# Side-chain replacements in a minibinder for a copper(I)-binding protein

The target was a copper(I)-binding protein from Hyphomicrobiales.

Target sequence: MHFQQILLGACALLIAASAGPAKALAQQPGEASGGTVRVHSGFARATAGQALDTAAYLVITNTGLQPERLLYVETPSADRGELRQTSFNEDGAIETRRLRSISIPPGRTIRLKPGGEHVVLCGLAKPLAKNQRIPVTLTFAKAGRIDISLPVATAGARQPPS

Starting binder sequence: SEEKEDMKEFIESYFEKMPNSTPESFLEKQKKPEFQKGLEEAFSGPPLSEEEIKAILKRVEERRKKR

This is the structural model for those sequences.
């Protein structure tokens, strides 16, 4: 009685050269996403003179079917972030008001801008200079926390740095 | 330039919110120091020249004639 077991020991060892875990490819400055929220073209202004506050601007798209709201903006670089709106009041004067949230309707894109809704980073620990980057956490009502790296543009910038 | 486009849009929004105001009344309003200070605080950059403002107001007039 001949027992022949042919053990096929040829394991095709596929060493996938795995790139390491697909870490989110380094996000471009001023870009981030989470859930149905996409943020792009984000930046902060450099500080002017002795100022301890600066503005920050974002473009926010809600790709979802539900209303979304930006609730909080936080950074280690400042004591607090505030949401504000600049507009004309009923007397035709320019006013800036603090907001509890910035609304992003379903399927819409909202551009934060100097003459509209925007962020102010208050109580900066240090002056911000052009070409720096600051870590910022955005908290959305549905998408939750989204981390973003904001490039610092000029003190008068209305667009992301080139 | 794109740097001034947001300020142009903001000025145009005045006439959307104030439909009975005239370009002539706005020229008077924009000369006031408190108005100019409000623009400078909001935009943190060089203001539009009076010529640039007049060009915006001409477009506002043309849009209103077509309504």
């Amino acid at each position: 009685m001949h027992f022949q077991q042919i053990l096929l020991g040829a394991c095709a060892l596929l060493i996938a050269a795995s790139a390491g875990p697909a870490k989110a490819l380094a996000q471009q400055p001023g870009e981030a996403s989470g859930g149905t929220v996409r943020v792009h073209s984000g930046f902060a202004r450099a500080t002017a003179g002795q100022a301890l506050d600066t503005a920050a601007y974002l473009v926010i798209t809600n790709t979802g079917l539900q209303p979304e709201r930006l609730l909080y903006v936080e950074t280690p670089s400042a004591d607090r972030g505030e949401l504000r709106q600049t507009s004309f009041n009923e007397d035709g004067a320019i006013e800036t008001r603090r907001l509890r949230s910035i609304s992003i309707p379903p399927g819409r894109t909202i551009r934060l801008k100097p003459g509209g809704e925007h962020v102010v980073l208050c109580g900066l620990a240090k002056p911000l200079a052009k070409n720096q980057r600051i870590p910022v956490t955005l908290t959305f009502a549905k998408a939750g926390r989204i981390d973003i790296s904001l490039p610092v543009a000029t003190a008068g910038a209305r667009q992301p740095p080139s | 330039s794109e740097e001034k486009e947001d300020m142009k849009e903001f000025i145009e929004s005045y006439f959307e919110k104030m439909p009975n105001s005239t370009p002539e009344s706005f020229l008077e309003k924009q000369k006031k120091p408190e108005f100019q200070k409000g623009l400078e605080e909001a935009f943190s950059g060089p203001p539009l020249s009076e010529e640039e403002i007049k060009a915006i107001l001409k477009r506002v007039e043309e849009r209103r004639k077509k309504r």

All structures and changes in binding described here came from computation, and none from experiment.

1. F10Y with A42N was expected to weaken binding greatly. In the starting design, the binder's F10, in helix 1, lay against target T86, S87, F88, I94 and G115, while A42, in helix 3, grazed target R45, T86 and P114. The variant could not be placed reliably on the target. Both replacements added bulk and polarity, which these sites may have been unable to accommodate.

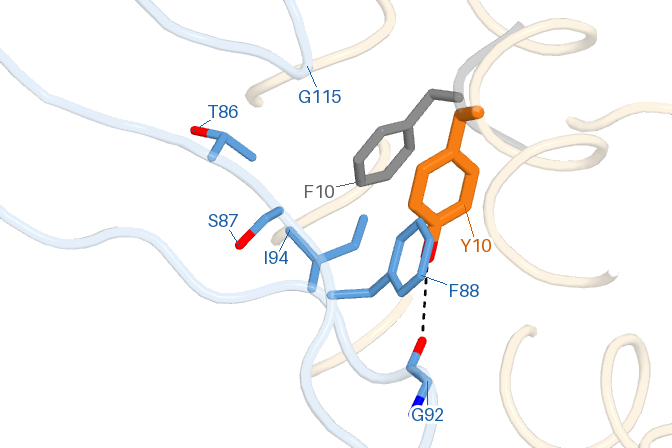
F10Y near target F88, I94 and G115, with the old side chain in gray, the new one in orange and target residues in blue. Only one of the repeated predictions is pictured each time, with dashes for its possible hydrogen bonds; the text goes by what most predictions agree on, which may be fewer bonds.

2. Q30M with G38K merited a look, because it was predicted to improve binding. Position 30, in helix 2, had no lasting target contact before or after. In helix 3, K38 packed against target I94, which glycine had only brushed, presumably using the hydrocarbon stem of lysine. Elsewhere, the binder's E2 and D6 gained packing with target R158 and P114, respectively, and its K29 hydrogen-bonded to the backbone of target D91. This variant became the current lead.

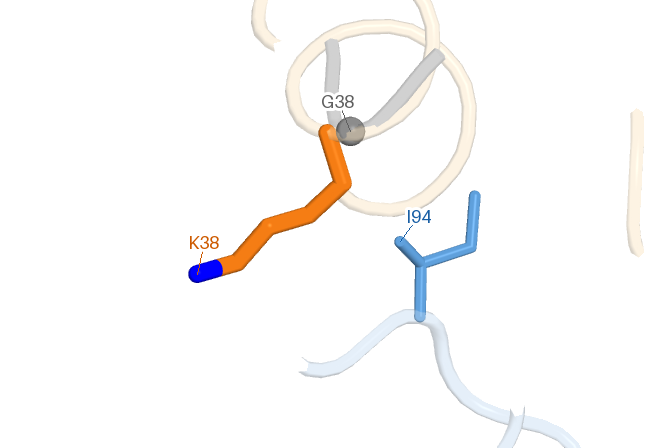
G38K beside target I94.

3. Per the model, E2A with K17Y probably impaired recognition of the target severely. In helix 1, E2 had packed and hydrogen-bonded with target R158 and Q159, whereas alanine only skimmed R158. K17 had lain along target F88 and N89 and hydrogen-bonded to the F88 backbone, but the stiffer tyrosine scarcely reached F88. The binder's E9 also lost its salt bridge to target R111.

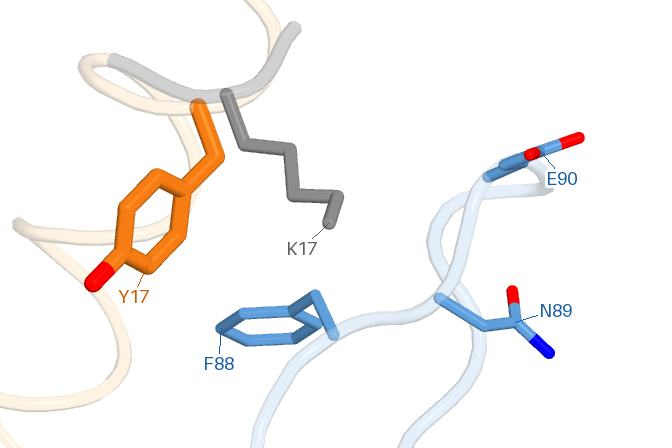
K17Y with target F88, N89 and E90.

4. The E3L and E9R variant was predicted to bind less avidly than the current lead. These helix 1 glutamates had formed salt bridges, E3 with target R45 and E9 with target R111 and K113. Leucine merely grazed target R158, and the new arginine found no steady partner. The binder's D6 and K29 lost contacts too. Removing acids and adding a positive charge plausibly suited this basic surface poorly.

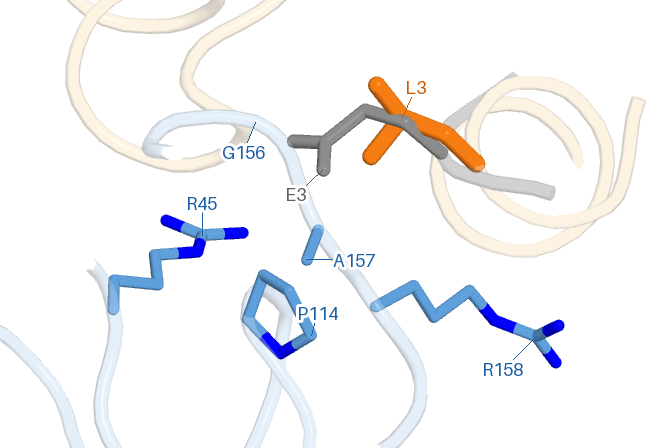
E3L with target R45, P114 and R158.

5. E2A with S13A gave a worse predicted binder. This time A2 kept its packing and backbone hydrogen bond with target R158, but the contacts with target Q159 disappeared. S13, in helix 1, had been at the margin of target F88, and alanine made no persistent contact. The hydrogen bond from the binder's K29 to target D91 was also lost. The shortening of E2 offered the more apparent explanation, though it was not tested alone.

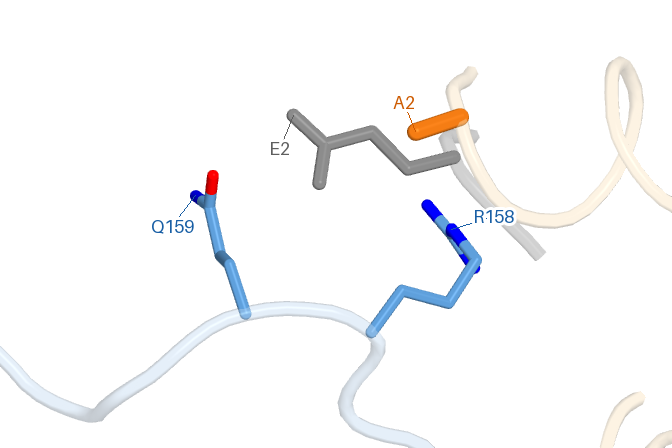
E2A beside target R158 and Q159.

6. The model suggested that F43A with S44E left affinity higher than before. F43, in helix 3, had rested on target P114 and G115; alanine gave up that packing, and its backbone hydrogen-bonded to target R158. In the following loop, E44 replaced serine's hydrogen bond to target R45 with a salt bridge, packed against P114 and made its own backbone hydrogen bond to R158. The binder's E2 moved from R158 to a salt bridge with target R111, M18 gained contact with target D91, and D6 lost some packing. A smaller residue beside a new acid may have let this segment settle against the target's arginines. Both replacements joined Q30M and G38K in the current lead.

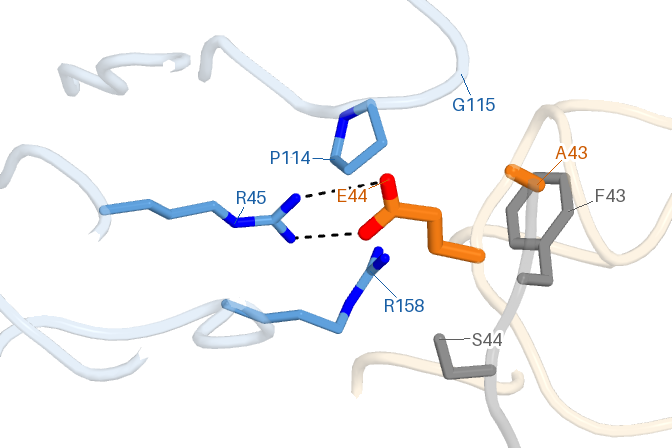
S44E and F43A with target R45, P114, G115 and R158, the old binder laid onto the new pose.

7. F35Q with A42D was expected to weaken binding sharply. In helix 3 of the current lead, F35 had little contact with the target, just brushing G92, but A42 packed against target I94 and shared a backbone-to-backbone hydrogen bond with target G115. No dependable binding mode emerged for the variant. Like asparagine earlier, aspartate may have been too large and polar for so close an approach, although losing the F35 ring could also have mattered.

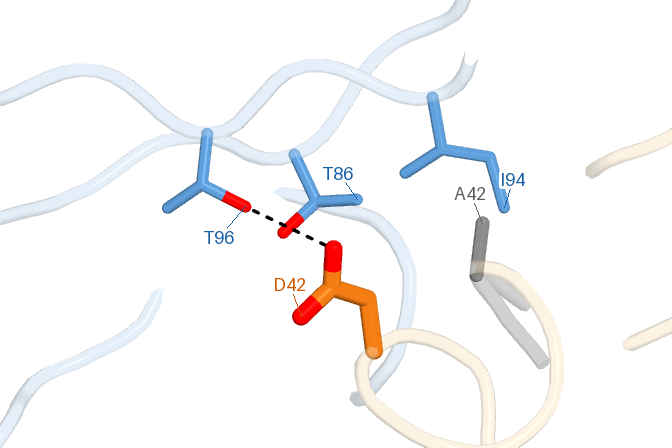
A42D near target T86, I94 and T96.

8. D6Q with K17T was of interest because it was predicted to impair binding. D6, in helix 1, had formed salt bridges with target R111 and R158, while neutral glutamine only skirted target P114 and R158. K17 had stretched along target F88, N89 and E90, of which the shorter threonine reached only F88. The binder's E2 also lost hold of R111. Lost charge and lost reach were both plausible causes.

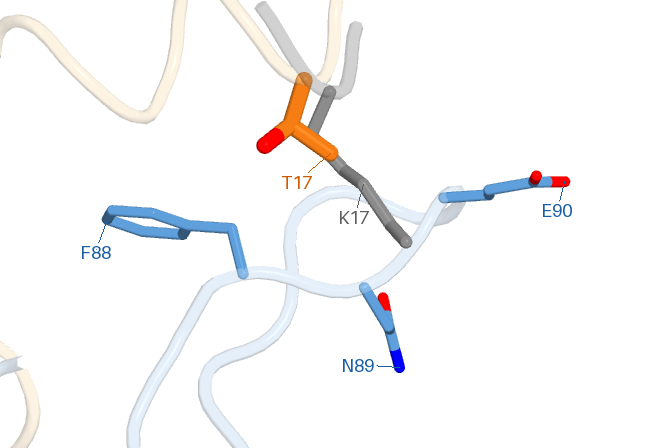
K17T with target F88, N89 and E90.

9. According to the model, D6M with Y14F probably damaged recognition badly. Methionine removed the charge that had paired D6 with target R111 and R158. Y14, also in helix 1, had packed against target F88 and G92, and phenylalanine kept its ring but lacked the hydroxyl. The variant's position on the target was uncertain, so the cost could not be divided between the two replacements.

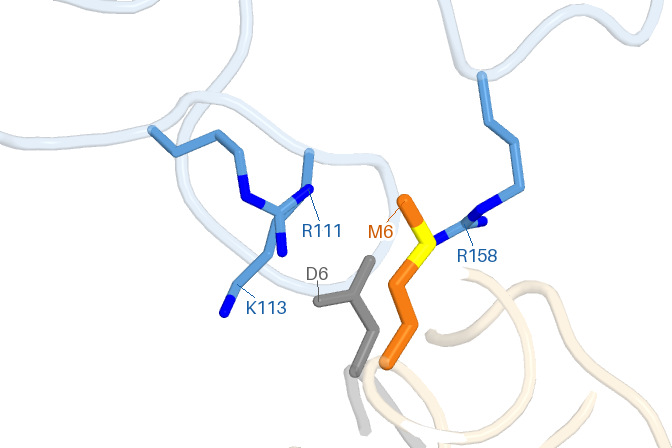
D6M near target R111, K113 and R158, the variant laid onto the earlier design's pose.

10. The E3T and Y14R variant was computed to bind far less avidly than the current lead. E3 now rested against target R158, and Y14 against target F88 and G92. The model found no convincing arrangement for the variant. A flexible, charged arginine was presumably a poor substitute for a ring lying on phenylalanine and glycine, and threonine removed an acid from beside a target arginine.

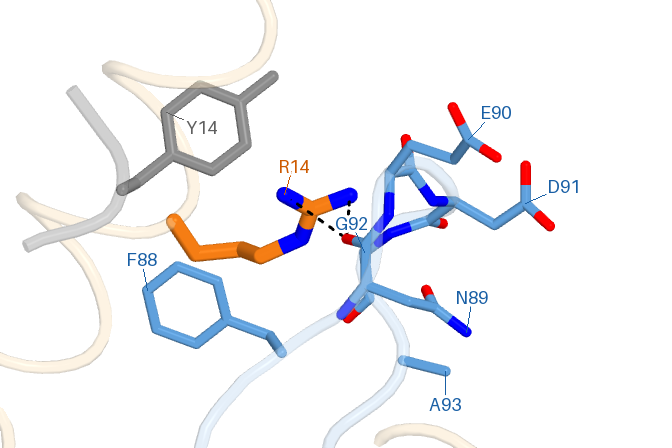
Y14R near the target segment from F88 to A93.

11. E3Y with Y14W produced a much worse predicted binder, with no reliable placement on the target. Tyrosine replaced the glutamate next to target R158, and tryptophan enlarged the ring that had met target F88 and G92. Keeping position 14 aromatic did not suffice in this pairing, which hinted that the exact shape of tyrosine mattered.

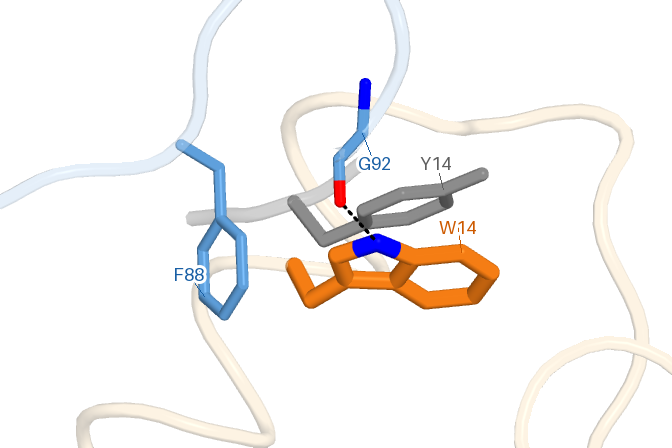
Y14W beside target F88 and G92.

12. The model indicated that F10W with S13Q left affinity far lower than before. W10 kept the packing of F10 against target F88, I94 and G115, extended it to target T86 and S87, and hydrogen-bonded to the G115 backbone. Q13 packed against S87 and F88 and hydrogen-bonded to the F88 backbone, where serine had hardly made contact. The binder's E3 gained a salt bridge to target R158, although its Y14 lost target G92 and its K17 lost target N89. The contacts, richer at both replaced sites, did not account for so large a decline.

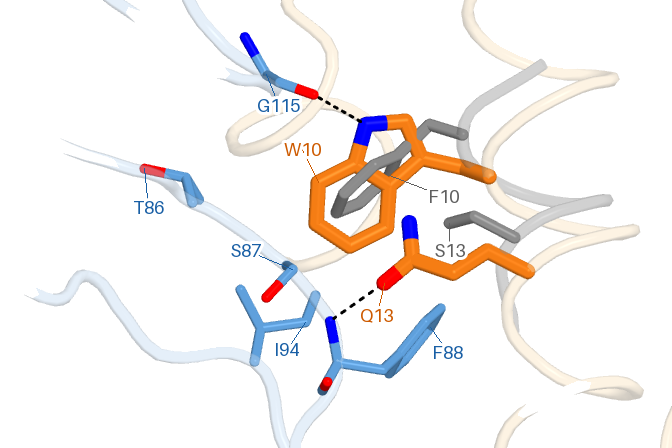
F10W and S13Q with target T86, S87, F88, I94 and G115.

13. E3A with E44A was expected to weaken binding. A3 still packed against target R158, and A44 retained both the packing on target P114 and the backbone hydrogen bond to R158. What disappeared was the salt bridge to target R45, along with contact between the binder's L39 and target F88. This pointed to the charge of E44 as useful, without proving it.

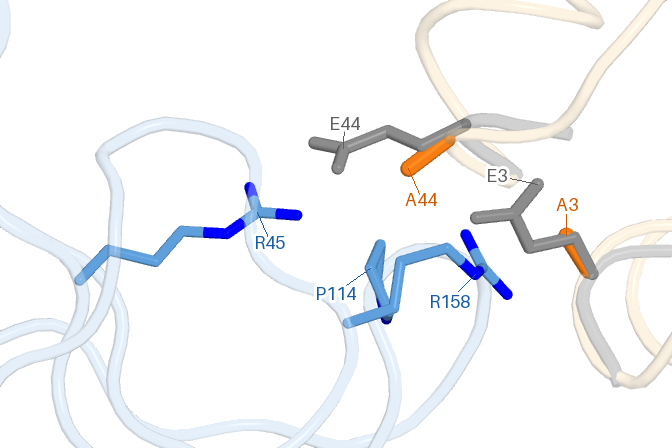
E44A and E3A with target R45, P114 and R158.

14. E9W with S13R deserved attention, because it was predicted to impair binding substantially. Tryptophan exchanged the salt bridge between E9 and target K113 for packing against target K113, G115 and G116. R13 hydrogen-bonded to target S87, whereas serine had only grazed target F88. The binder's E2 lost packing with target R111, and its K17 with target N89. The new contacts apparently could not offset a more positive helix facing a basic surface.

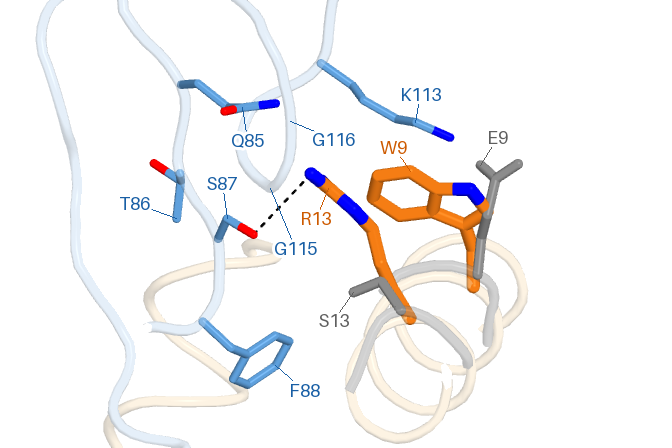
E9W and S13R with target S87, F88, K113, G115 and G116.

15. Per the model, L39F with A43L probably impaired recognition. L39, in helix 3, had touched both F88 and I94 of the target, but phenylalanine met only I94. L43 kept the backbone hydrogen bond to target R158. The binder's F35 gained contact with I94, while its A42 lost that contact and its E44 lost the backbone bond to R158. The larger side chains may have nudged the helix out of its close fit.

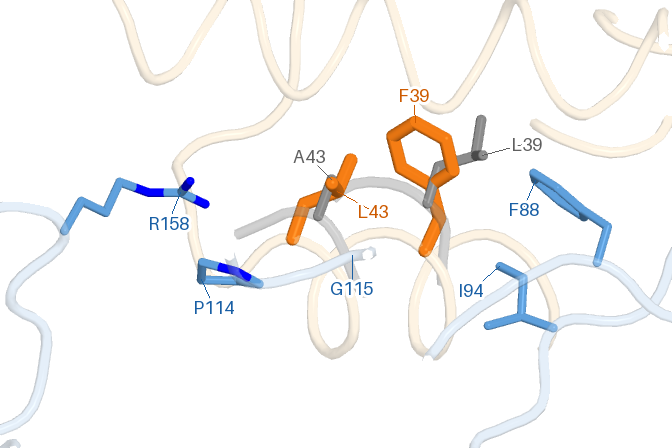
A43L and L39F with target F88, I94, P114, G115 and R158.

16. The E2R and E9P variant was predicted to bind less avidly than the current lead. E2 and E9 had formed salt bridges with target R111 and K113, respectively, and neither new residue held a steady contact. The binder's D6 lost its salt bridges as well, and its E3 left target R158. Arginine probably repelled the basic patch, and proline may have disturbed helix 1. New contacts from the binder's K17 to target F88, and from its F35 and K38 to target I94, evidently did not compensate.

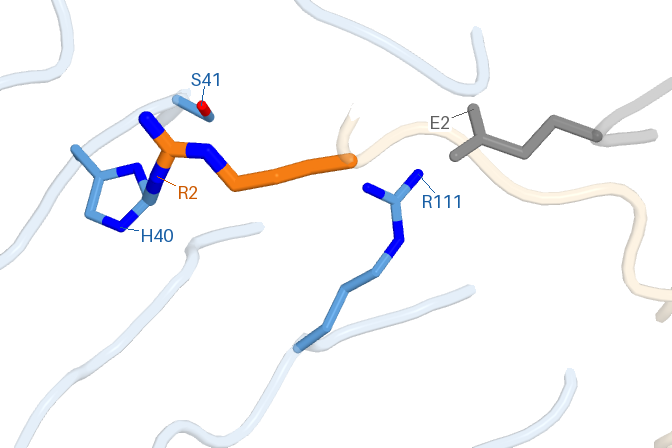
E2R with target H40, S41 and R111, the old binder laid onto the new pose.

17. Y14N with E44F yielded a far worse predicted binder, for which no trustworthy complex was obtained. Asparagine removed the ring that had covered target F88 and G92, and phenylalanine removed the acid that had paired with target R45. Either loss could have contributed, since other variants altered at each position had also fared poorly against the current lead.

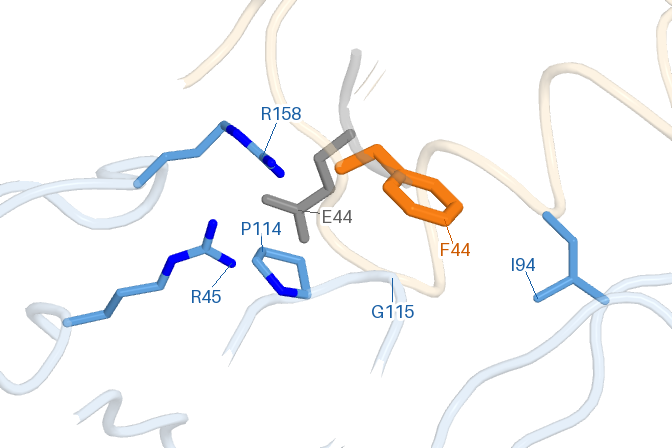
E44F near target R45, P114 and R158.

18. The model suggested that E3M with D6N left affinity much lower than before. E3 had packed against target R158, and D6 had formed salt bridges with target R111 and R158. The variant had no well-defined position on the target. Because asparagine nearly matches aspartate in size and methionine is about as long as glutamate, the loss of negative charge was the likeliest explanation.

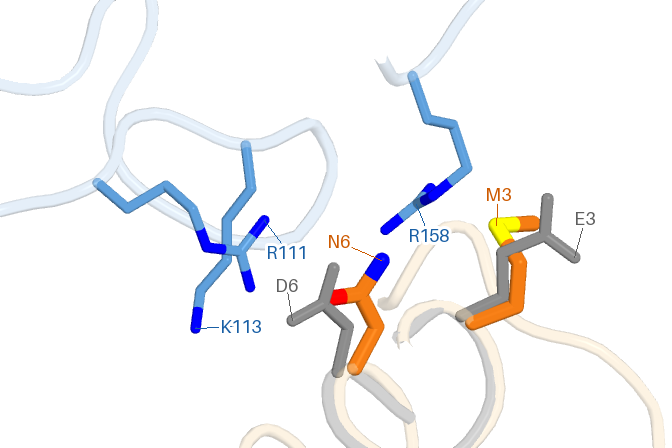
D6N and E3M near target R111, K113 and R158, the variant laid onto the earlier design's pose.

19. L39V with A43V was expected to weaken binding markedly, and the model could not settle on a bound arrangement. L39 had spanned target F88 and I94, and the A43 backbone had hydrogen-bonded to target R158. Valine may have been too short at the first site and too bulky at the second. It also branches close to the backbone and favors helices less than leucine or alanine does.

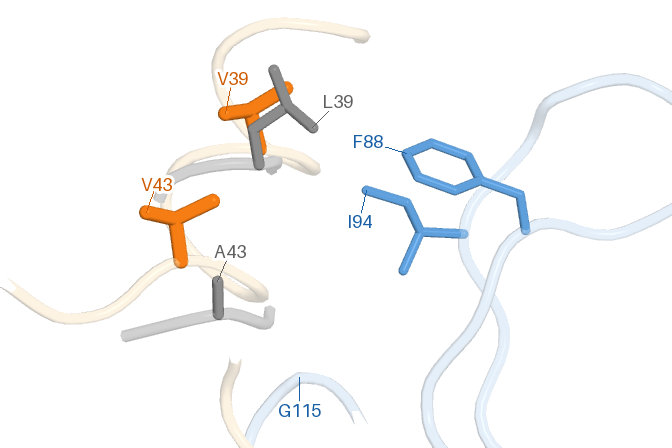
L39V and A43V near target F88, I94 and G115, the variant laid onto the earlier design's pose.

The best design overall was variant 6, carrying Q30M, G38K, F43A and S44E. It was predicted to bind far better than the starting design, and its interface was modelled with confidence.

Final binder sequence: SEEKEDMKEFIESYFEKMPNSTPESFLEKMKKPEFQKKLEEAAEGPPLSEEEIKAILKRVEERRKKR

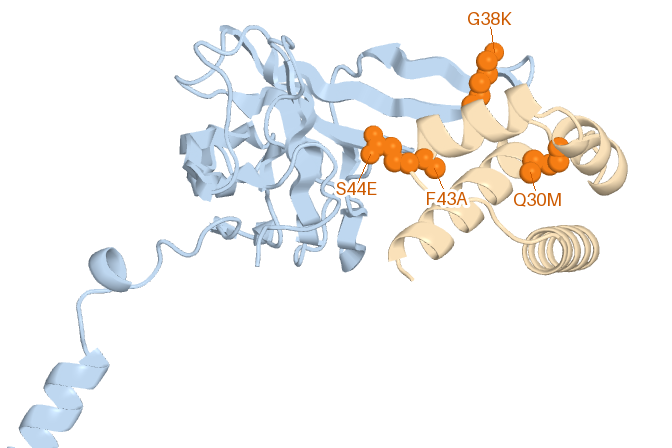
The whole final complex, with the target in pale blue, the binder in pale orange and the side chains that differ from the start as orange spheres.

The predictions favored a closely fitted nonpolar center flanked by acids, although replacements always came in pairs and the preference at any one position remained an inference. At the center, target F88, G92 and I94 were best served by phenylalanine at binder position 10, tyrosine at 14 and leucine at 39. A long lysine at 17 and methionine at 18 extended the packing along the target's F88 to G92 segment. Alanine suited positions 42 and 43, where the binder's backbone came close enough to hydrogen-bond with target G115 and R158.

Around this center, the target's basic residues favored negative partners: binder E2 and D6 for target R111, D6 and the nearby E3 for R158, E9 for K113, and E44 for R45. M30 and K38 arrived with a predicted gain, but neither held a steady contact in the final complex. The predictions argued against neutralizing or reversing the acids, reshaping the side chains at binder positions 10, 14, 17 and 39, and adding bulk at 13, 42 or 43, even where a larger residue made new contacts.